# Nanobody design against a DnaD domain protein

The target is a DnaD domain protein from Eubacteriales.

Target sequence: MYSKVIEFYLKKINSTASFSEVKLIDSYIDEMEEDLIIEAMNITIKNNKANTRYATRYIKAILDNWLNENITTLKQYRSKGGEQNARDEPTKRSFKKGYGTKI

Starting nanobody (both chains are numbered sequentially, without an antibody scheme): QVQLQESGGGLVQAGGSLRLSCAASGYTDSIILMGWYRQAPGKEREFVAAILSSGSTHYADSVKGRFTISRDNAKNTVYLQMNSLKPEDTAVYYCAALARIRRPYLYWGQGTQVTVSS

The two are predicted to dock like this:
């Protein structure tokens, strides 16, 4: 299976991604629906994080939050309020750099 | 397992051309992406170009318009046509493949030297 996730990521999110970044994004295909991973990328674009040095961390933060909430399909995401669940965090510091600002 | 074999590197004058090849063998049906990275002395390995199994291509800004990545599916071989070469293109060029067997694996070739003299 070729991955529509990886194609979308390279075209829309991070055109010069390292193979380690690609491998990271690809690893989520085992954990959740591909269409849901693409939804996280749409959110990243909407919030002007695509093609920045933070793009991959921003996507990772969204995906990890959904996994913590047991959201693994697009249907589950939309039934739980959709963009509201993901967006509650994108403009807050919890998405900034993917780690705390303290030791 | 996936094995990668590069060829086509060498010494070339500035403004010249080279074509690199990377032949894949083993579980090649599992490959979702192949590409090229390069490493100059004292620098970090950097992305050059990639081609997905769909045929979609992606390039670093520094090589757009000069380099072309292509794939011969019958031979499981990816090519990098490098035109208008500059001294700053001098590096070891590595073929890489991302394969999904049970989980994603990253495979590298051994590298081929490209030297562009002025």
């Amino acid at each position: 299976m070729y991955s529509k996730v990886i194609e979308f990521y390279l075209k829309k999110i991070n055109s010069t991604a390292s193979f380690s970044e690609v491998k990271l994004i690809d690893s989520y295909i085992d954990e959740m629906e591909e269409d849901l991973i693409i939804e996280a990328m749409n959110i990243t674009i909407k919030n002007n994080k695509a093609n920045t040095r933070y793009a991959t961390r921003y996507i990772k933060a969204i995906l990890d939050n959904w996994l913590n909430e047991n959201i693994t399909t697009l249907k589950q995401y939309r039934s739980k309020g959709g963009e509201q669940n993901a967006r509650d965090e994108p403009t807050k510091r919890s998405f900034k750099k993917g780690y705390g600002t303290k030791i | 397992q996936v094995q990668l074999q590069e060829s086509g590197g060498g010494l070339v004058q500035a403004g010249g051309s080279l074509r690199l090849s990377c032949a894949a063998s083993g579980y090649t049906d599992s490959i979702i992406l192949m590409g090229w990275y390069r490493q100059a002395p004292g620098k970090e390995r950097e992305f050059v170009a990639a081609i997905l199994s769909s045929g979609s291509t992606h390039y670093a800004d520094s090589v757009k318009g000069r380099f072309t990545i292509s794939r011969d599916n019958a031979k499981n071989t990816v090519y990098l046509q490098m035109n208008s070469l500059k001294p700053e293109d001098t590096a070891v060029y590595y073929c890489a493949a991302l394969a999904r067997i049970r989980r994603p694996y990253l495979y590298w070739g051994q590298g081929t030297q490209v030297t562009v003299s002025s």

All structures and binding effects described here are computed predictions, not measurements.

## Trial 1: Leu33→Arg/His58→Arg/Pro104→Ser

The nanobody takes arginines in CDR1 and CDR2 and a serine in CDR3. The starting design, which is the first template, has no reliable pose, so the old residues' contacts are unknown. The variant ranks worse. It cannot be placed with confidence either, leaving the loss unexplained.

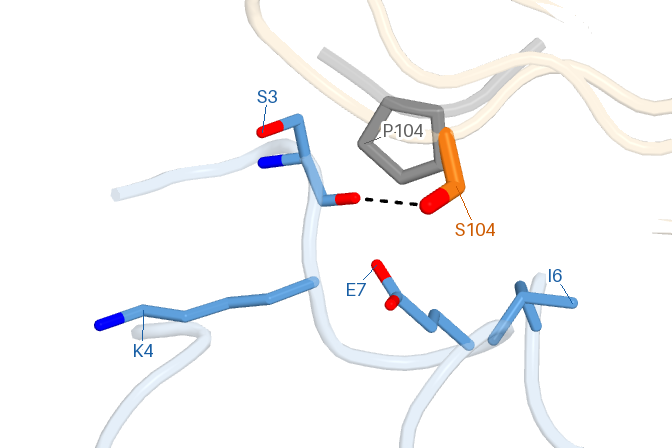
Pro104→Ser near target Ser3, Lys4, Ile6 and Glu7, with the old binder laid onto the new pose (old side chain gray, new one orange, target residues blue). Throughout, dashed lines are the polar contacts of just the one model drawn; the discussion ignores those that don't recur across predictions.

## Trial 2: Ser53→Asp/Ser56→Arg/Leu98→Tyr

Two CDR2 serines become charged and a CDR3 leucine becomes aromatic, again with no known contacts to compare. The result is a poorer predicted binder. Its placement is too uncertain to suggest a cause.

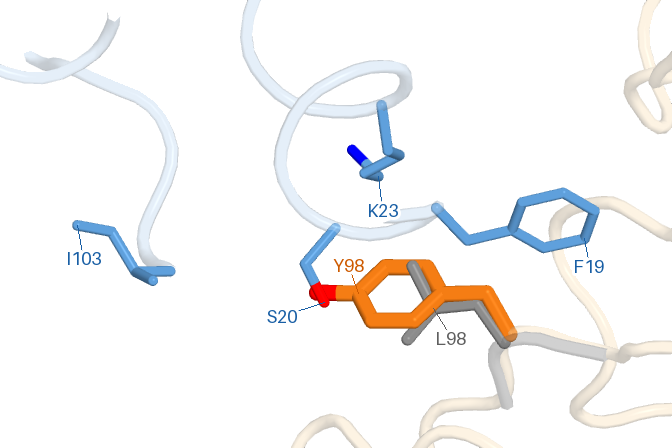
Leu98→Tyr near target Phe19, Ser20 and Lys23, with the old binder laid onto the new pose.

## Trial 3: Ile32→Leu

Ile32 in CDR1, whose partners are unknown, is exchanged for its isomer. Predicted affinity rises sharply, and this design becomes the template. A well-defined pose appears, with Leu32 resting against target Met1 and Ile6. Leucine branches one carbon farther from the backbone, which may fit this hydrophobic patch better.

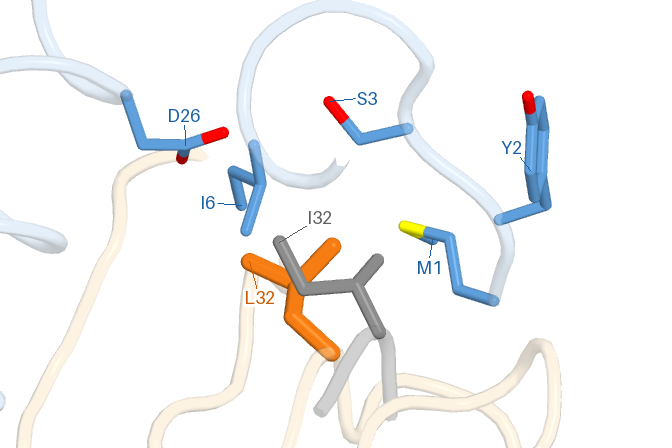
Ile32→Leu with target Met1, Tyr2, Ser3, Ile6 and Asp26.

## Trial 4: Leu33→Ile

The opposite exchange is made next door, where nanobody Leu33 lies against target Phe19. By the model, the variant is far less likely to bind. The defined pose is lost, possibly because branching next to the backbone fits poorly among this template's neighboring side chains.

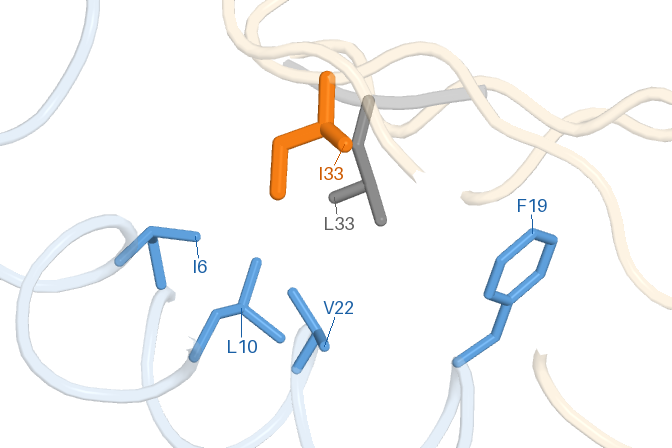
Leu33→Ile with target Ile6, Leu10, Phe19 and Val22.

## Trial 5: Leu98→Phe

Leu98 in CDR3, which contacts target Val22 and Lys23, gives way to an aromatic ring. The change is predicted to be strongly deleterious. No dependable pose remains, and the larger, flat side chain may not fit the space that leucine fills.

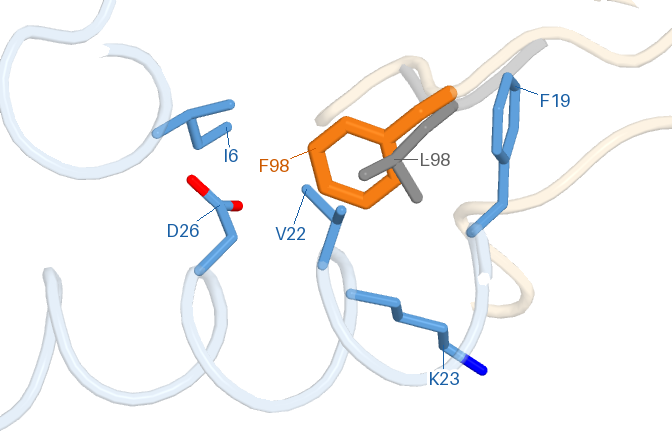
Leu98→Phe laid onto the template's pose, near target Phe19, Val22, Lys23 and Asp26.

## Trial 6: Leu33→Ile/Met34→Thr/His58→Phe

In CDR1, Leu33 sits against target Phe19 and Met34 only grazes it. In CDR2, His58 contacts target Leu10 and hydrogen bonds to the backbone of target Ser15. With all three replaced, the design ranks better and becomes the template.

Ile33 and Thr34 meet target Phe19 much as their predecessors do. Phe58 gives up the hydrogen bond but lies across target Leu10, Lys11 and Ser15, while nanobody Ser56 gains a hydrogen bond to target Lys11. The broader packing may help, though this trial cannot divide the credit. Ile33, costly alone, is tolerated in this company.

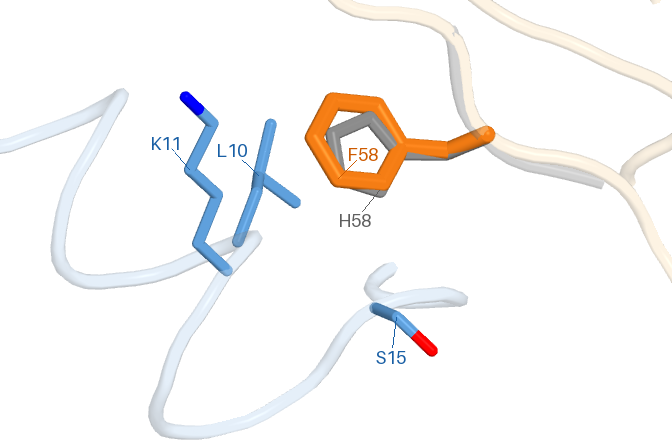
His58→Phe with target Leu10, Lys11 and Ser15.

## Trial 7: Ser56→Asn/Phe58→Arg/Arg102→Gly

Nanobody Ser56 hydrogen bonds to target Glu7 and Lys11, Phe58 covers target Leu10, Lys11 and Ser15, and Arg102 brushes target Asp30. Replacing them gives a much poorer predicted binder, with no trustworthy pose. Arg58 could be repelled by target Lys11, but altered hydrogen bonding at position 56 or a looser CDR3 could also contribute.

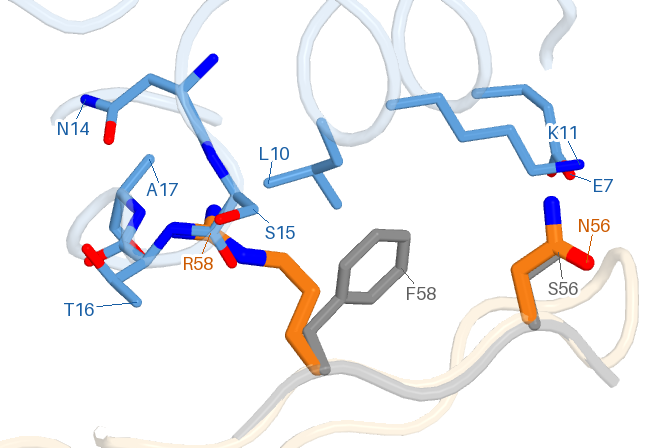
Phe58→Arg and Ser56→Asn laid onto the template's pose, near target Glu7, Leu10, Lys11 and Ser15.

## Trial 8: Phe58→Arg/Leu98→Tyr/Pro104→Ser

These changes affect nanobody Phe58 beside target Leu10 and Lys11, Leu98 on target Val22 and Lys23, and Pro104 on target Lys23, Asp26 and Ser27. Predicted affinity falls steeply, and the new contacts are uncertain. Tyr98 may crowd its site as Phe98 seems to, although no change is isolated here.

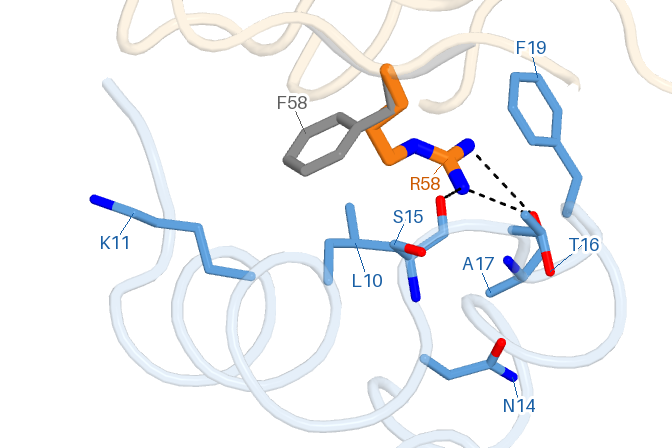
Phe58→Arg with target Leu10, Lys11, Asn14 and Ser15.

## Trial 9: Leu32→Gly/Gly35→Phe/Arg100→Asp

Nanobody Leu32 contacts target Met1 and Ile6, and Gly35 just reaches target Phe19. Arg100 in CDR3 leans on target Met1 and forms a salt bridge with target Asp26. The triple variant ranks far worse and has no settled pose. Each change offers a plausible cause: lost hydrophobic packing, added bulk near target Phe19, or a negative charge facing target Asp26.

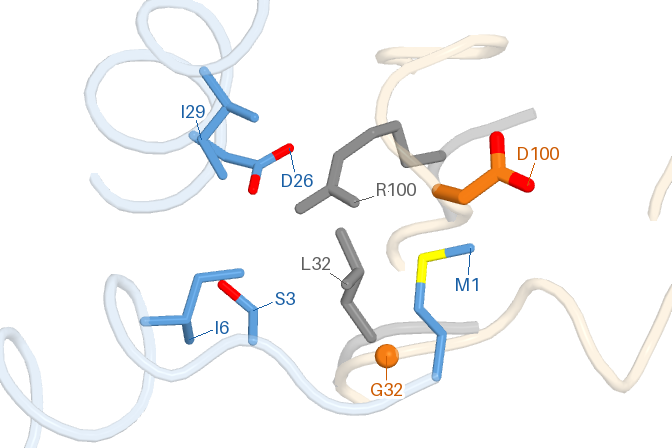
Arg100→Asp and Leu32→Gly laid onto the template's pose, near target Met1, Ile6 and Asp26.

## Trial 10: Leu106→Gln

Leu106 in CDR3, another partner of target Phe19, becomes a polar amide. The variant is much less likely to bind, by the model.

Gln106 still touches the ring, but the interface shifts. Nanobody Leu32 leaves target Ile6, framework Phe47 leaves target Phe19, and framework Tyr37 loses its hydrogen bond to that residue's backbone. New contacts, including a salt bridge from nanobody Arg100 to target Asp30, do not compensate. A polar group probably suits this hydrophobic cluster poorly.

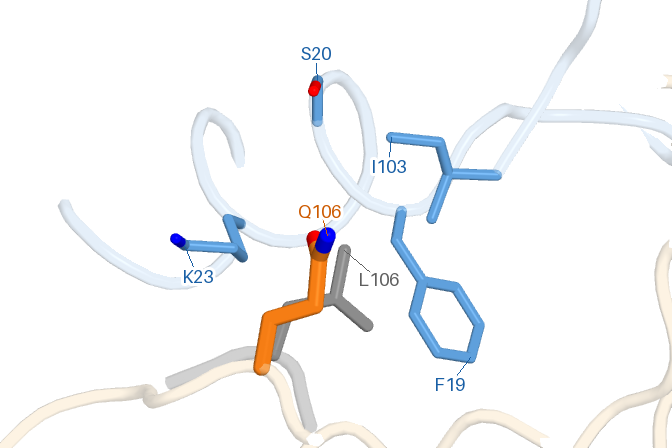
Leu106→Gln near target Phe19, Ser20 and Lys23, with the old binder laid onto the new pose.

## Trial 11: Arg100→Asp/Pro104→Met/Leu106→Val

All three changes fall in CDR3, where Arg100 pairs with target Asp26, Pro104 rests on the same target helix, and Leu106 meets target Phe19. Together they are predicted to be highly deleterious. The nanobody can no longer be placed reliably. Charge reversal is again a suspect, and the shorter Val106 may also pack less well.

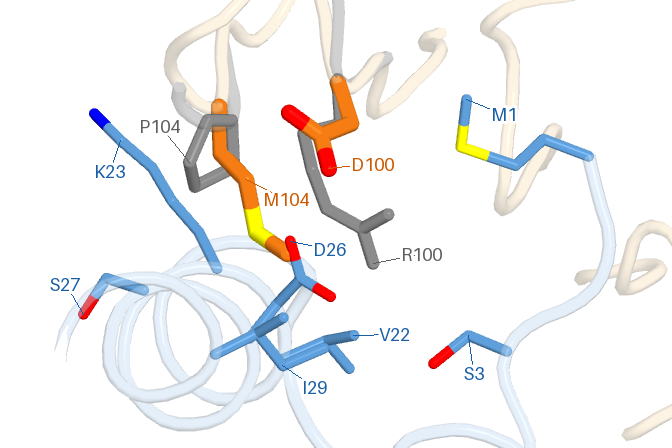
Pro104→Met and Arg100→Asp laid onto the template's pose, near target Met1, Lys23, Asp26 and Ser27.

## Trial 12: Phe58→His

Nanobody Phe58, lying over target Leu10, Lys11 and Ser15, reverts to histidine. Predicted affinity falls. His58 touches target Leu10 and regains its bond to the target Ser15 backbone, but nanobody Ser56 loses its hydrogen bonds to target Glu7 and Lys11. Phenylalanine thus seems to help both by packing and by positioning CDR2.

This variant keeps a defined pose and differs from that of trial 4 only by Met34→Thr, suggesting that Thr34 helps accommodate Ile33.

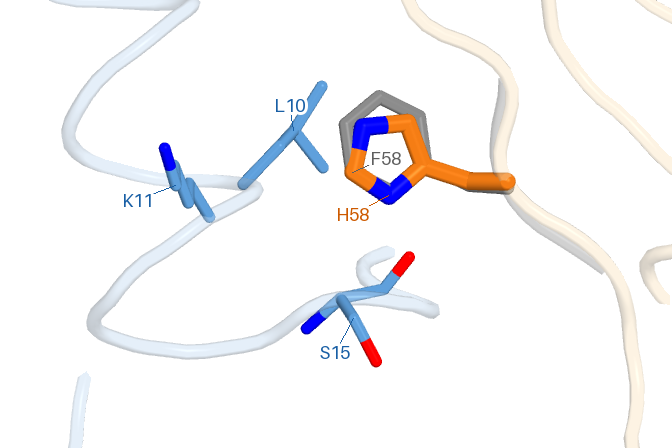
Phe58→His with target Leu10, Lys11 and Ser15.

## Trial 13: Ser53→Tyr/Ala96→Leu/Pro104→Gln

Larger side chains replace nanobody Ser53, which hydrogen bonds to the backbone of target Met1 and Tyr2; Ala96, which touches target Phe19; and Pro104, which lies on target Lys23, Asp26 and Ser27. The design ranks much worse. Its pose is unresolved, with lost hydrogen bonds and crowding around target Phe19 both possible causes.

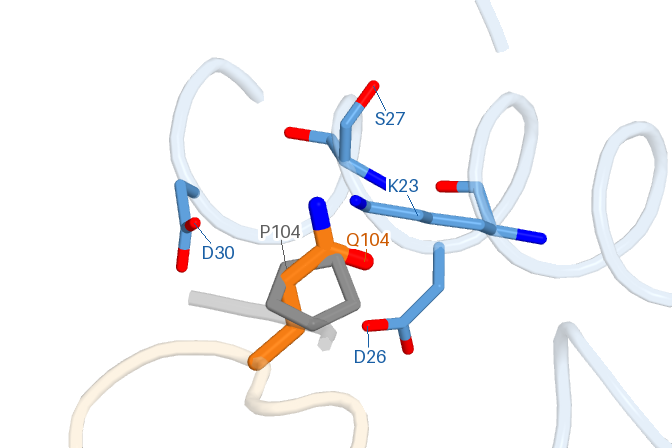
Pro104→Gln with target Lys23, Asp26, Ser27 and Asp30.

## Trial 14: Pro104→Ser

Nanobody Pro104, in contact with target Lys23, Asp26 and Ser27, now changes alone. The variant is a better predicted binder and becomes the template.

Ser104 trades that packing for a hydrogen bond to target Asp26, and framework Phe47 loses contact with target Phe19. A small hydrogen bond donor probably suits the carboxylate better than proline, which cannot donate. The loss in trial 8 therefore points to Arg58, Tyr98 or both.

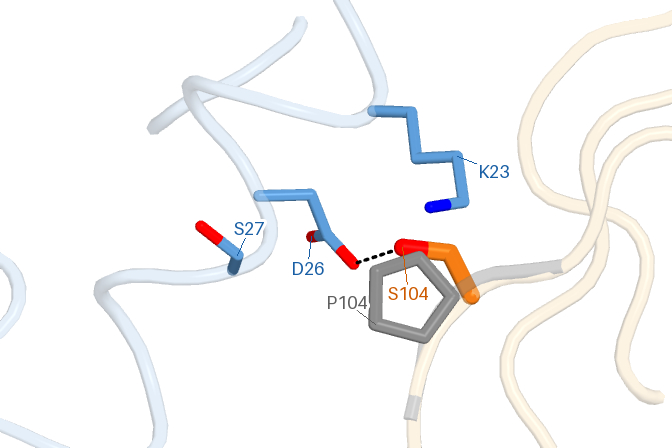
Pro104→Ser with target Lys23, Asp26 and Ser27.

## Trial 15: Gly35→Val

Nanobody Gly35, in marginal contact with target Phe19, gains a branched side chain. Predicted affinity falls sharply, and no clear pose survives. Glycine probably leaves room for the target ring, consistent with the loss in trial 9, which includes Phe35.

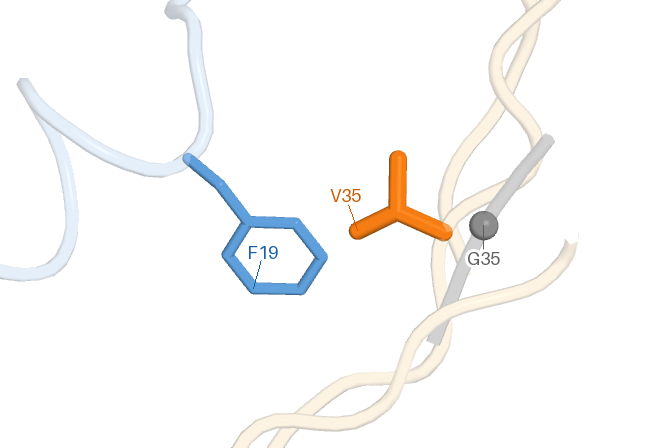
Gly35→Val with target Phe19.

## Trial 16: Ser53→Leu

Leucine replaces nanobody Ser53, which touches target Met1 and hydrogen bonds to the backbone of target Met1 and Tyr2. The change is predicted to be strongly deleterious.

Leu53 still contacts target Met1 but makes neither bond. Nanobody Ile31 also loses its backbone hydrogen bond to that methionine, and Arg100 its packing against it. The small hydroxyl side chain appears to hold the target's N-terminus in place for all three loops.

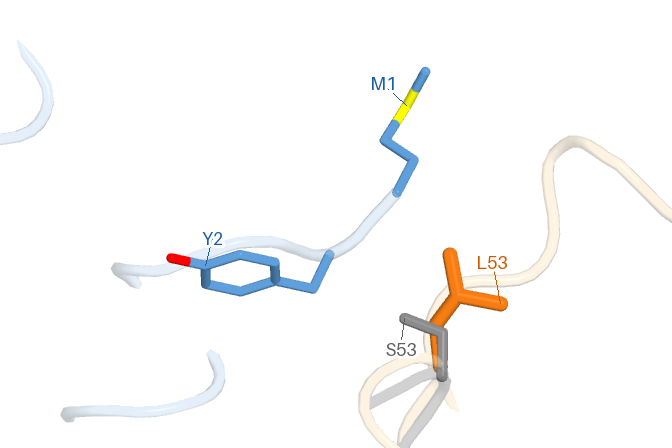
Ser53→Leu with target Met1 and Tyr2.

## Final design and what the target favors

The best design comes from trial 14. It carries Ile32→Leu/Leu33→Ile/Met34→Thr/His58→Phe/Pro104→Ser, ranks far better than the start and has a confidently predicted interface.

Final sequence: QVQLQESGGGLVQAGGSLRLSCAASGYTDSILITGWYRQAPGKEREFVAAILSSGSTFYADSVKGRFTISRDNAKNTVYLQMNSLKPEDTAVYYCAALARIRRSYLYWGQGTQVTVSS

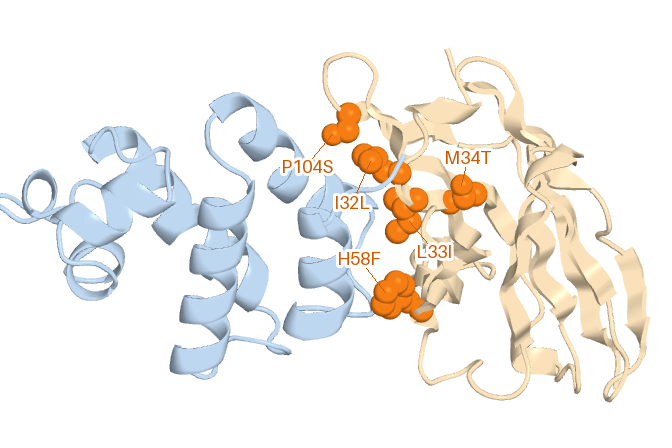
The final complex, with the target pale blue, the nanobody pale orange and side chains that differ from the start as orange spheres.

The predictions favor a hydrophobic pocket around target Phe19, formed by nanobody Ile33, Tyr37, Ala50, Ala96 and Leu106, with glycine at position 35. Ile33 is best kept together with Thr34. Nearby, they favor leucine at nanobody position 32 for target Met1 and Ile6, leucine at 98 for target Val22 and Lys23, and phenylalanine at 58 for target Leu10, Lys11 and Ser15.

Polar nanobody residues complete the modelled interface: Ser53 bonds to the target's N-terminal backbone, Ser54 and Ser56 to target Glu7, Ser56 also to target Lys11, and Arg100 and Ser104 to target Asp26. The N-terminal contacts could differ if this sequence is one domain of a longer protein.

Single changes argue against added bulk at nanobody positions 35 and 98, a polar residue at 106 and a large hydrophobic one at 53. Arg58 and Asp100 also look unfavorable, though they are tested only alongside other changes.